# Mutating a minibinder against a glyoxalase superfamily protein

The target is a glyoxalase/bleomycin resistance protein/dioxygenase superfamily protein from Bacteroidota, possibly a single domain of it.

Target sequence: MLQLNHLSLSVPDVAATKAVFEEFFGFTCKTIKGDNVIAVLRGEGNQCVVLTTQKQTEAYPKDFHFGFIVKTQSEVDDTYQKLAQAGFAGEAPRKIRDSYGFYFHIPGNILTEVSCPL

Starting binder sequence: QLDRNRDGRFTREDMLEVIRELIEIAEDNPEAGDIVQRIARRLEQNIEEDDEDLYLMLMAAAQNPKNFSEEEFLSVLIDIYEDLQ

The predicted pose of the binder on its target:
């Protein structure tokens, strides 16, 4: 079975985006390489995100996104409250088909989803 | 860009191919070229070490040369080389 190995994201501020992954999504990073140029982030299991700087960006398509799945609605709500307190407010979590979740934008204006199954 | 082996894992040869791309990218910047050569020699000395994070870092440096200034590119290479010490 194939597994998604890594995701590479170009962002205008590697440190700012790294901080979101570390603070809210349990990723770690040894160091940023260069002066805020590249970071390799490791999450639980085999999750890997590579961030590279792109200060003059053509934006990703508006519908481009990725998401995190958590186990419970309480975890979704808790994540939302923490992100909102940090200034990443989007619409509050709601039922969307078979899931409960919300969207927000990480630094770099990249659409991101947090949800759990119902 | 760079070929992986069929099982999706990175080999030492994949890493050396990324190094060769970095040499080409650095051909107009002698300072960057010197550091890339130092990285290459260090990797040859430690050929059995396979570090996926290092490969991903080198790939990132090679994939988007137009997105980095020469100073940014050089700073990444220096930090990578320091990590190999």
């Amino acid at each position: 079975m194939l597994q998604l190995n890594h995701l590479s994201l170009s962002v205008p501020d590697v440190a700012a985006t790294k901080a979101v992954f570390e603070e809210f999504f349990g990723f770690t990073c040894k160091t940023i390489k260069g002066d805020n140029v590249i970071a390799v982030l490791r999450g639980e299991g085999n999750q890997c995100v590579v961030l590279t700087t792109q200060k003059q960006t053509e934006a990703y398509p508006k519908d481009f996104h990725f998401g995190f799945i958590v186990k419970t609605q309480s975890e979704v709500d808790d994540t939302y409250q923490k992100l909102a307190q940090a200034g990443f407010a989007g619409e509050a979590p709601r039922k969307i088909r078979d899931s409960y979740g919300f969207y927000f934008h990480i630094p770099g204006n990249i659409l991101t989803e947090v949800s759990c199954p119902l | 860009q760079l070929d992986r082996n069929r099982d999706g894992r990175f080999t030492r040869e994949d890493m050396l191919e990324v190094i060769r791309e970095l040499i080409e990218i650095a051909e107009d910047n002698p300072e960057a070229g010197d550091i890339v050569q130092r990285i290459a020699r260090r990797l040859e000395q430690n050929i059995e070490e396979d570090d996926e994070d290092l490969y991903l870092m080198l790939m990132a440096a090679a994939q988007n040369p137009k997105n980095f200034s020469e100073e940014e590119f050089l700073s990444v290479l220096i930090d990578i080389y320091e990590d190999l010490q």

Every structure and every effect on binding described here comes from computation, not from experiment.

## 1. D53L and N67Q

Binder Asp53, on helix 3, lies against target Val40 and forms a salt bridge with Arg42, while binder Asn67 grazes target Thr53. The mutant ranks far worse than the starting design and has no reliable bound pose. Leucine cannot pair with arginine, a plausible cost, though the two mutations are not separated.

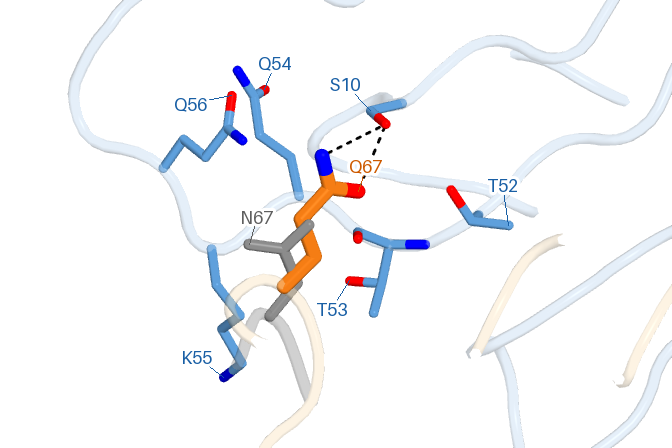
N67Q near target Thr52, Thr53 and Gln54, with the old side chain gray, the new one orange and target residues blue. Here and below, any dashes link polar atoms that lie close in one sampled model; a bond that most other predictions lack is treated as absent in the text.

## 2. D53E, M57F and E72P

Asp53 is replaced along with binder Met57, which rests on target Lys33, Ile38 and Val40, and binder Glu72, which meets target Val37 and pairs with Lys55. This combination ranks far worse, its placement uncertain. Glutamate keeps the charge but lengthens the reach, phenylalanine is stiffer than methionine, and proline may distort helix 4.

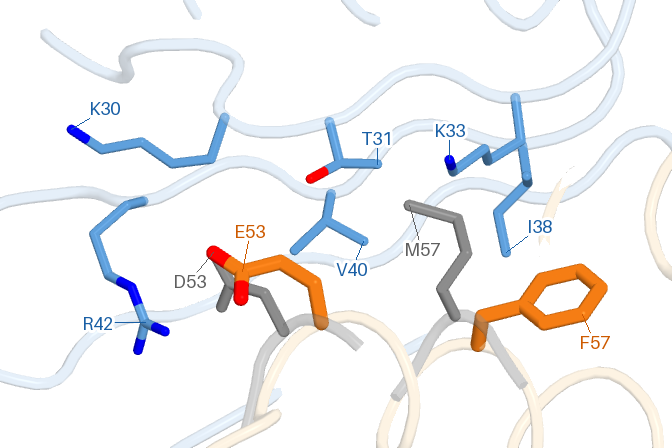
M57F and D53E beside target Lys33, Ile38, Val40 and Arg42.

## 3. Q63I and N67Q

Binder Gln63 has no steady contact with the target, and Asn67 only brushes target Thr53. The mutant ranks better and becomes the working design.

Ile63 also stays clear, but Gln67 hydrogen-bonds to target Thr52 and the Thr53 backbone and leans on Gln54. Binder Asp53 gains contact with target Lys30, and binder Ile80 with Lys33; binder Met57 trades target Val40 for Thr31. Glutamine's longer reach may help, although Q63I could contribute indirectly. Since N67Q is tolerated here, D53L is the likelier liability in mutant 1.

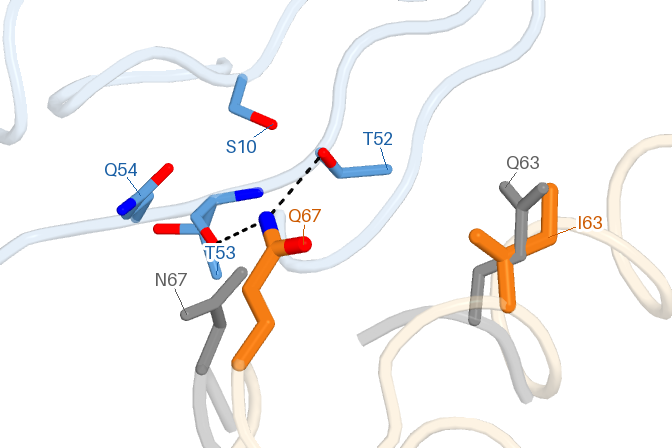
N67Q and Q63I, with target Ser10, Thr52, Thr53 and Gln54.

## 4. Q67D and V76T

Binder Gln67 holds those hydrogen bonds, and binder Val76, on helix 4, nestles among target Lys33, Val37 and Ile38. Against the working design, the pair ranks far worse. No dependable pose emerges. Threonine has valine's shape but brings a hydroxyl into greasy surroundings, and aspartate shortens the reach at 67; either may matter.

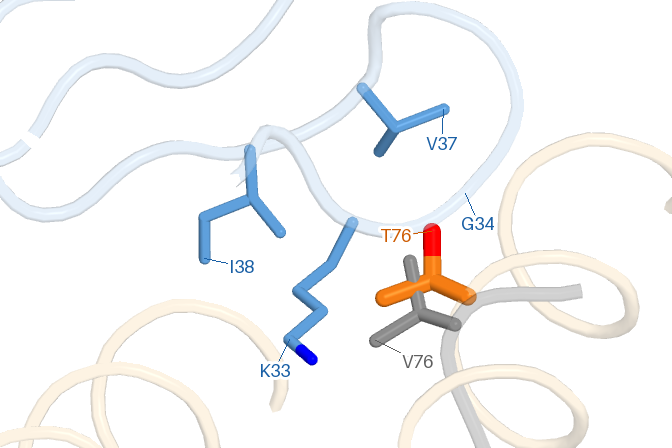
V76T among target Lys33, Gly34, Val37 and Ile38.

## 5. E52R and I80Q

Binder Glu52 hydrogen-bonds to target Asn5 and pairs with Arg42; binder Ile80 lies along target Lys33. The result ranks far worse, without a convincing complex. Arginine at 52 probably repels Arg42, and glutamine offers less nonpolar surface to the lysine's hydrocarbon stem.

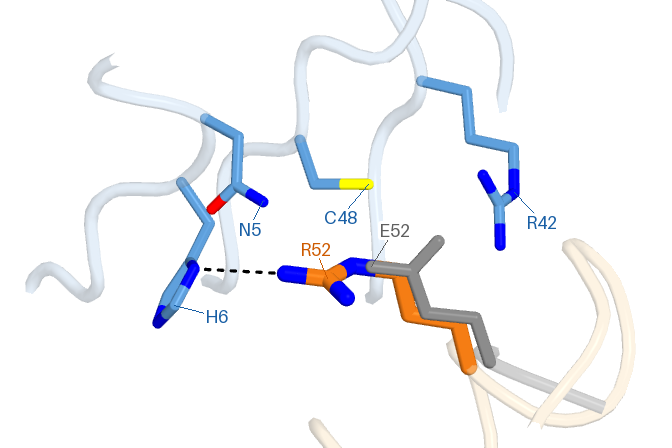
E52R near target Asn5, His6 and Arg42.

## 6. F68V, V76I and D83H

Phe68, in a binder loop, covers target Val37, Ile38, Thr52 and Thr53. Binder Val76 shares the first two, and binder Asp83 forms a salt bridge with target Lys33. Together the mutations rank far worse and leave the pose unresolved. Losing the ring, crowding position 76 and removing a negative charge are all possible causes.

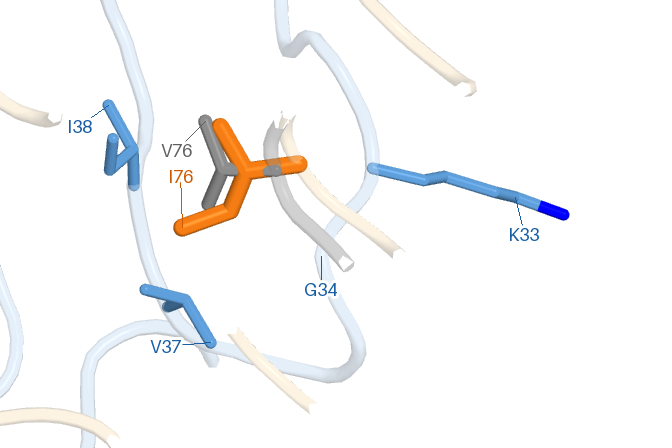
V76I beside target Lys33, Val37 and Ile38.

## 7. Q67S and S75D

Binder Gln67 bonds to target Thr52 and Thr53, while binder Ser75 sits against target Gly34. This mutant ranks far worse.

Ser67 merely skims target Lys55, and Asp75 stays against Gly34. The binder's Glu72 loses its salt bridge, and its Asp53 and Met57 lose target Lys30 and Thr31, although Met57 regains Val40 and Glu52 settles against Arg42. Serine may be too short for the old bonds, and Asp75 may be repelled by nearby target Asp35.

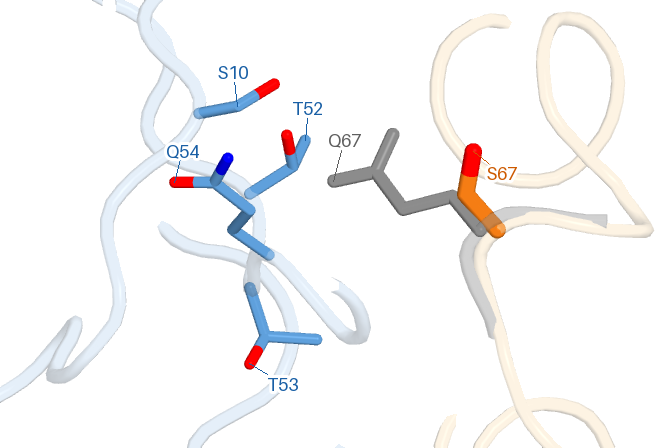
Q67S near target Ser10, Thr52, Thr53 and Gln54.

## 8. A60Q, Q67Y and E72N

Binder Ala60 touches target Ile38, Gln67 bonds to the target's threonines 52 and 53, and Glu72 meets target Val37 and Lys55. The three mutations rank far worse.

Gln60 adds a hydrogen bond to target Ser8 and contacts with Val50 and Thr52. However, Tyr67 retains only target Gln54, Asn72 only Val37, and binder Phe68 slips off target Ile38 and Thr53. The larger residue at 60 may displace the ring, so new contacts need not mean a better fit.

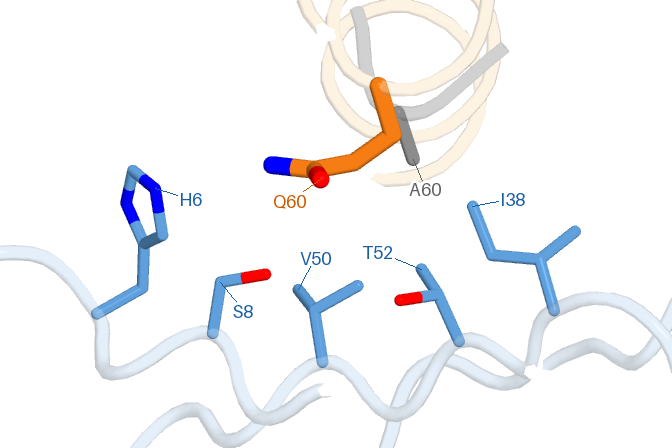
A60Q among target Ser8, Ile38, Val50 and Thr52.

## 9. A61L, Q67D and F68M

Binder Ala61 lightly touches target Ile38, Gln67 bonds to target Thr52 and Thr53, and Phe68 spans those residues and Val37. The mutant ranks worse.

Leu61 finds no steady partner. Asp67 hydrogen-bonds to target Ser10 and, backbone to backbone, to Lys55. Met68 keeps only target Val37, and binder Ala60 loses Ile38, suggesting that methionine cannot fill the ring's place. Because a pose survives with Q67D, suspicion in mutant 4 shifts toward V76T.

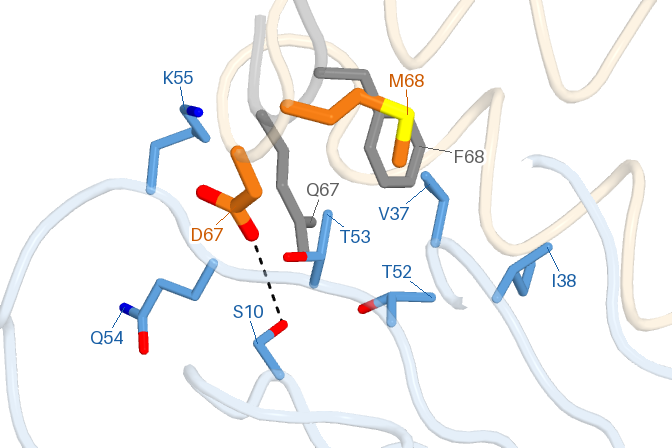
Q67D and F68M with target Ser10, Val37, Ile38, Thr52 and Lys55.

## 10. E52I, F68W and E72I

Binder Glu52 and Glu72 pair with target Arg42 and Lys55, respectively, and Phe68 covers the patch around target Ile38. Replacing all three ranks far worse, with no trustworthy docking. Isoleucine supports neither salt bridge, and tryptophan may be too broad for the patch.

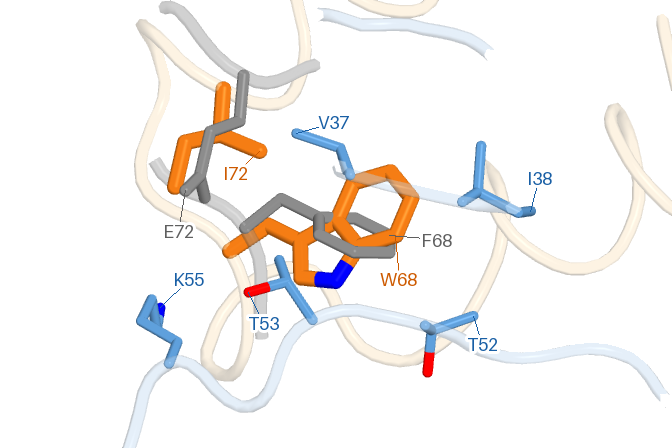
F68W and E72I near target Val37, Ile38, Thr53 and Lys55.

## 11. F10L, L56P and Q67E

Binder Phe10, on helix 1, grazes target Asn5; Leu56 rests on target His6 and Val50; and Gln67 bonds to target Thr52 and Thr53. This set ranks far worse, and its binding mode is undefined. Proline is the natural suspect, since it lacks the backbone NH that helix 3 needs and gives up leucine's reach.

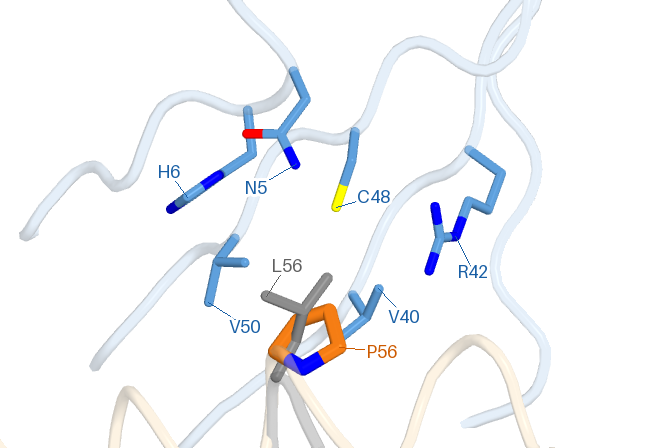
L56P beside target His6, Val40 and Val50.

## 12. S75K and V76W

Binder Ser75 lies against target Gly34, and Val76 against target Lys33, Val37 and Ile38. Here the mutant ranks far worse and finds no settled position. Both replacements are much larger and may keep helix 4 from approaching closely.

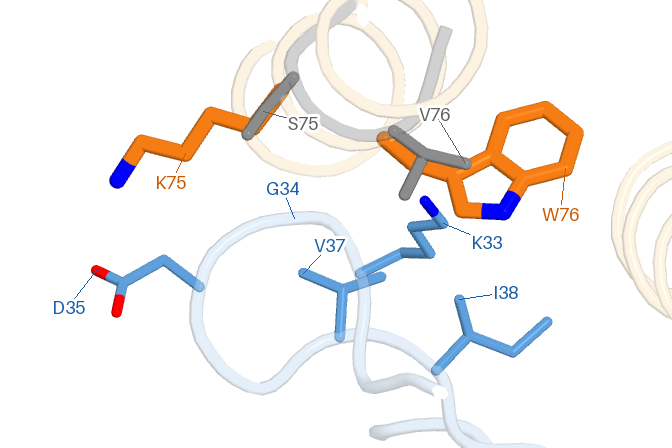
V76W and S75K near target Lys33, Gly34, Val37 and Ile38.

## 13. E72T, V76L and D79E

On the binder's helix 4, Glu72 pairs with target Lys55, Val76 sits against target Val37 and Ile38, and Asp79 touches target Lys33 while hydrogen-bonding to the Gly34 backbone. The combination ranks far worse, yielding no credible pose. V76L and D79E preserve chemical character, so shape and length may matter here, though E72T clouds the comparison.

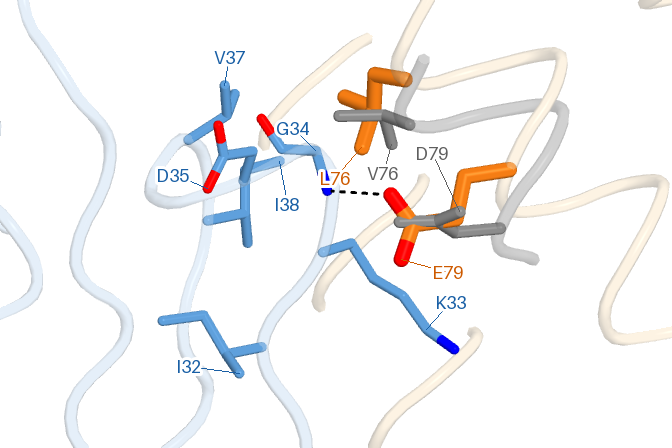
V76L and D79E with target Lys33, Gly34, Val37 and Ile38.

## 14. D53Y, M57L and I80V

Binder Asp53 contacts target Lys30, Val40 and Arg42; Met57 lies across target Thr31, Ile32, Lys33 and Ile38; and Ile80 touches target Lys33. The mutant ranks far worse, its orientation in doubt. Tyrosine forfeits the salt bridge, and the shorter leucine and valine may leave gaps.

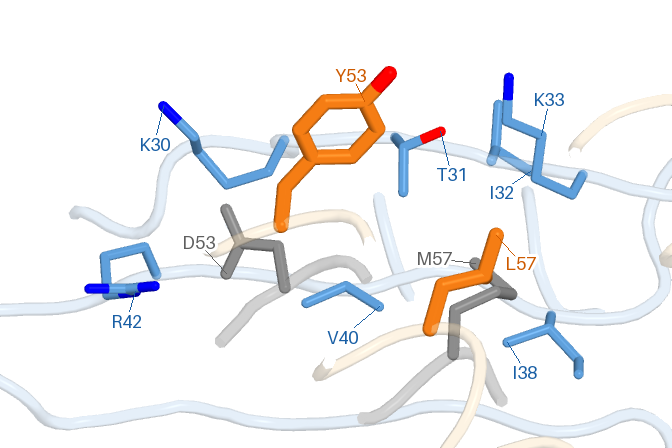
M57L and D53Y near target Lys30, Lys33, Ile38 and Arg42.

## 15. P65G, E72Q and S75G

Binder Pro65 makes no lasting target contact, Glu72 meets target Val37 and Lys55, and Ser75 sits against target Gly34. This mutant ranks better and takes over as the working design.

Gly65 remains off the target, Gln72 keeps Val37 without the salt bridge, and Gly75 just brushes Gly34. Binder Asn64 now reaches target Thr52, while Gln67 loses its hydrogen bonds. The contacts do not readily explain the gain, though the glycines may let the binder settle differently. Neither the lost salt bridge nor those hydrogen bonds appear essential.

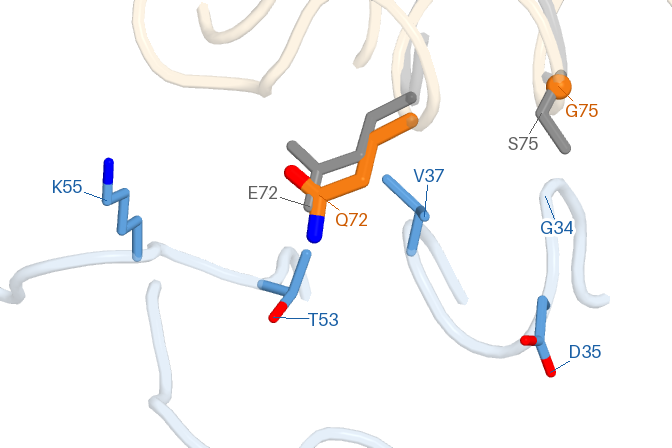
E72Q and S75G near target Gly34, Asp35, Val37 and Lys55.

## 16. Q67T, V76Y and I80D

Binder Gln67 now only grazes target Gln54, Val76 still meets target Lys33, Val37 and Ile38, and Ile80 lies along that lysine. The mutations rank far worse, and no firm pose results. Tyrosine probably overfills valine's site, while aspartate removes a nonpolar contact.

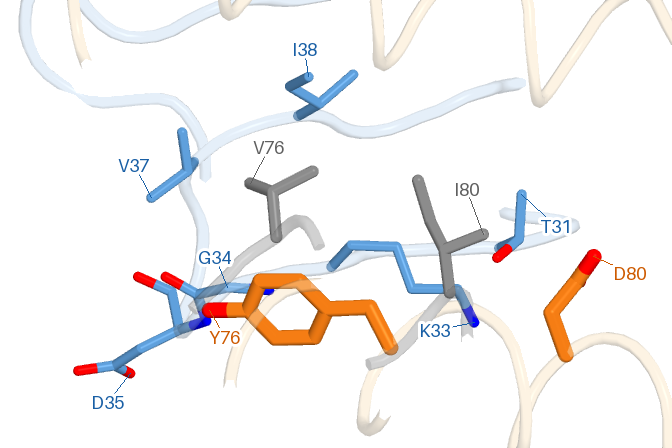
V76Y and I80D, laid onto the earlier design's pose, near target Lys33, Val37 and Ile38.

## What the target wants

The best design overall is mutant 15, carrying Q63I, P65G, N67Q, E72Q and S75G. It ranks far better than the start and has a confidently predicted interface.

Final binder sequence: QLDRNRDGRFTREDMLEVIRELIEIAEDNPEAGDIVQRIARRLEQNIEEDDEDLYLMLMAAAINGKQFSEEQFLGVLIDIYEDLQ

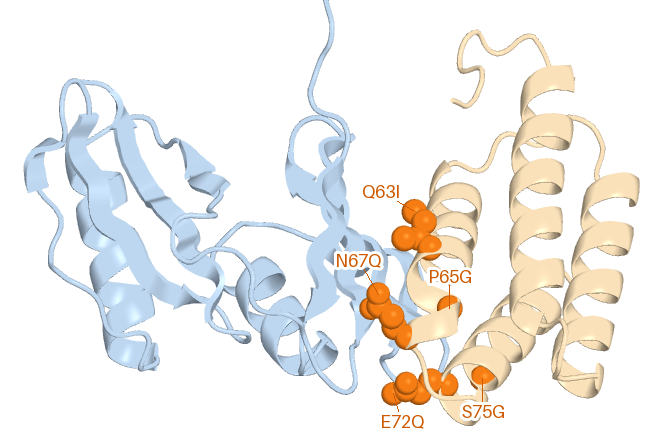
The final complex, with the target pale blue, the binder pale orange and side chains that differ from the start as orange spheres.

Because mutations always come in groups, preferences at single positions are inferences. The predictions favor a closely fitted nonpolar core: binder Phe68 and Val76 on target Val37 and Ile38, a small Ala60 and flexible Met57 beside Ile38, and Leu56 on target His6, Val40 and Val50. Every mutant that replaces Val76 loses a reliable pose, even with similar side chains.

Around this core, they favor acidic residues facing the target's positive charges: binder Glu52 and Asp53 at Arg42, and binder Asp79 and Asp83 at Lys33, with Ile80 along the lysine's stem. Glutamine is accommodated at binder positions 67 and 72, and position 75 appears to suit a small residue. The predictions argue against removing the acids near Arg42, resizing the core side chains, adding bulk or charge at 75, and introducing proline into the contacting helices.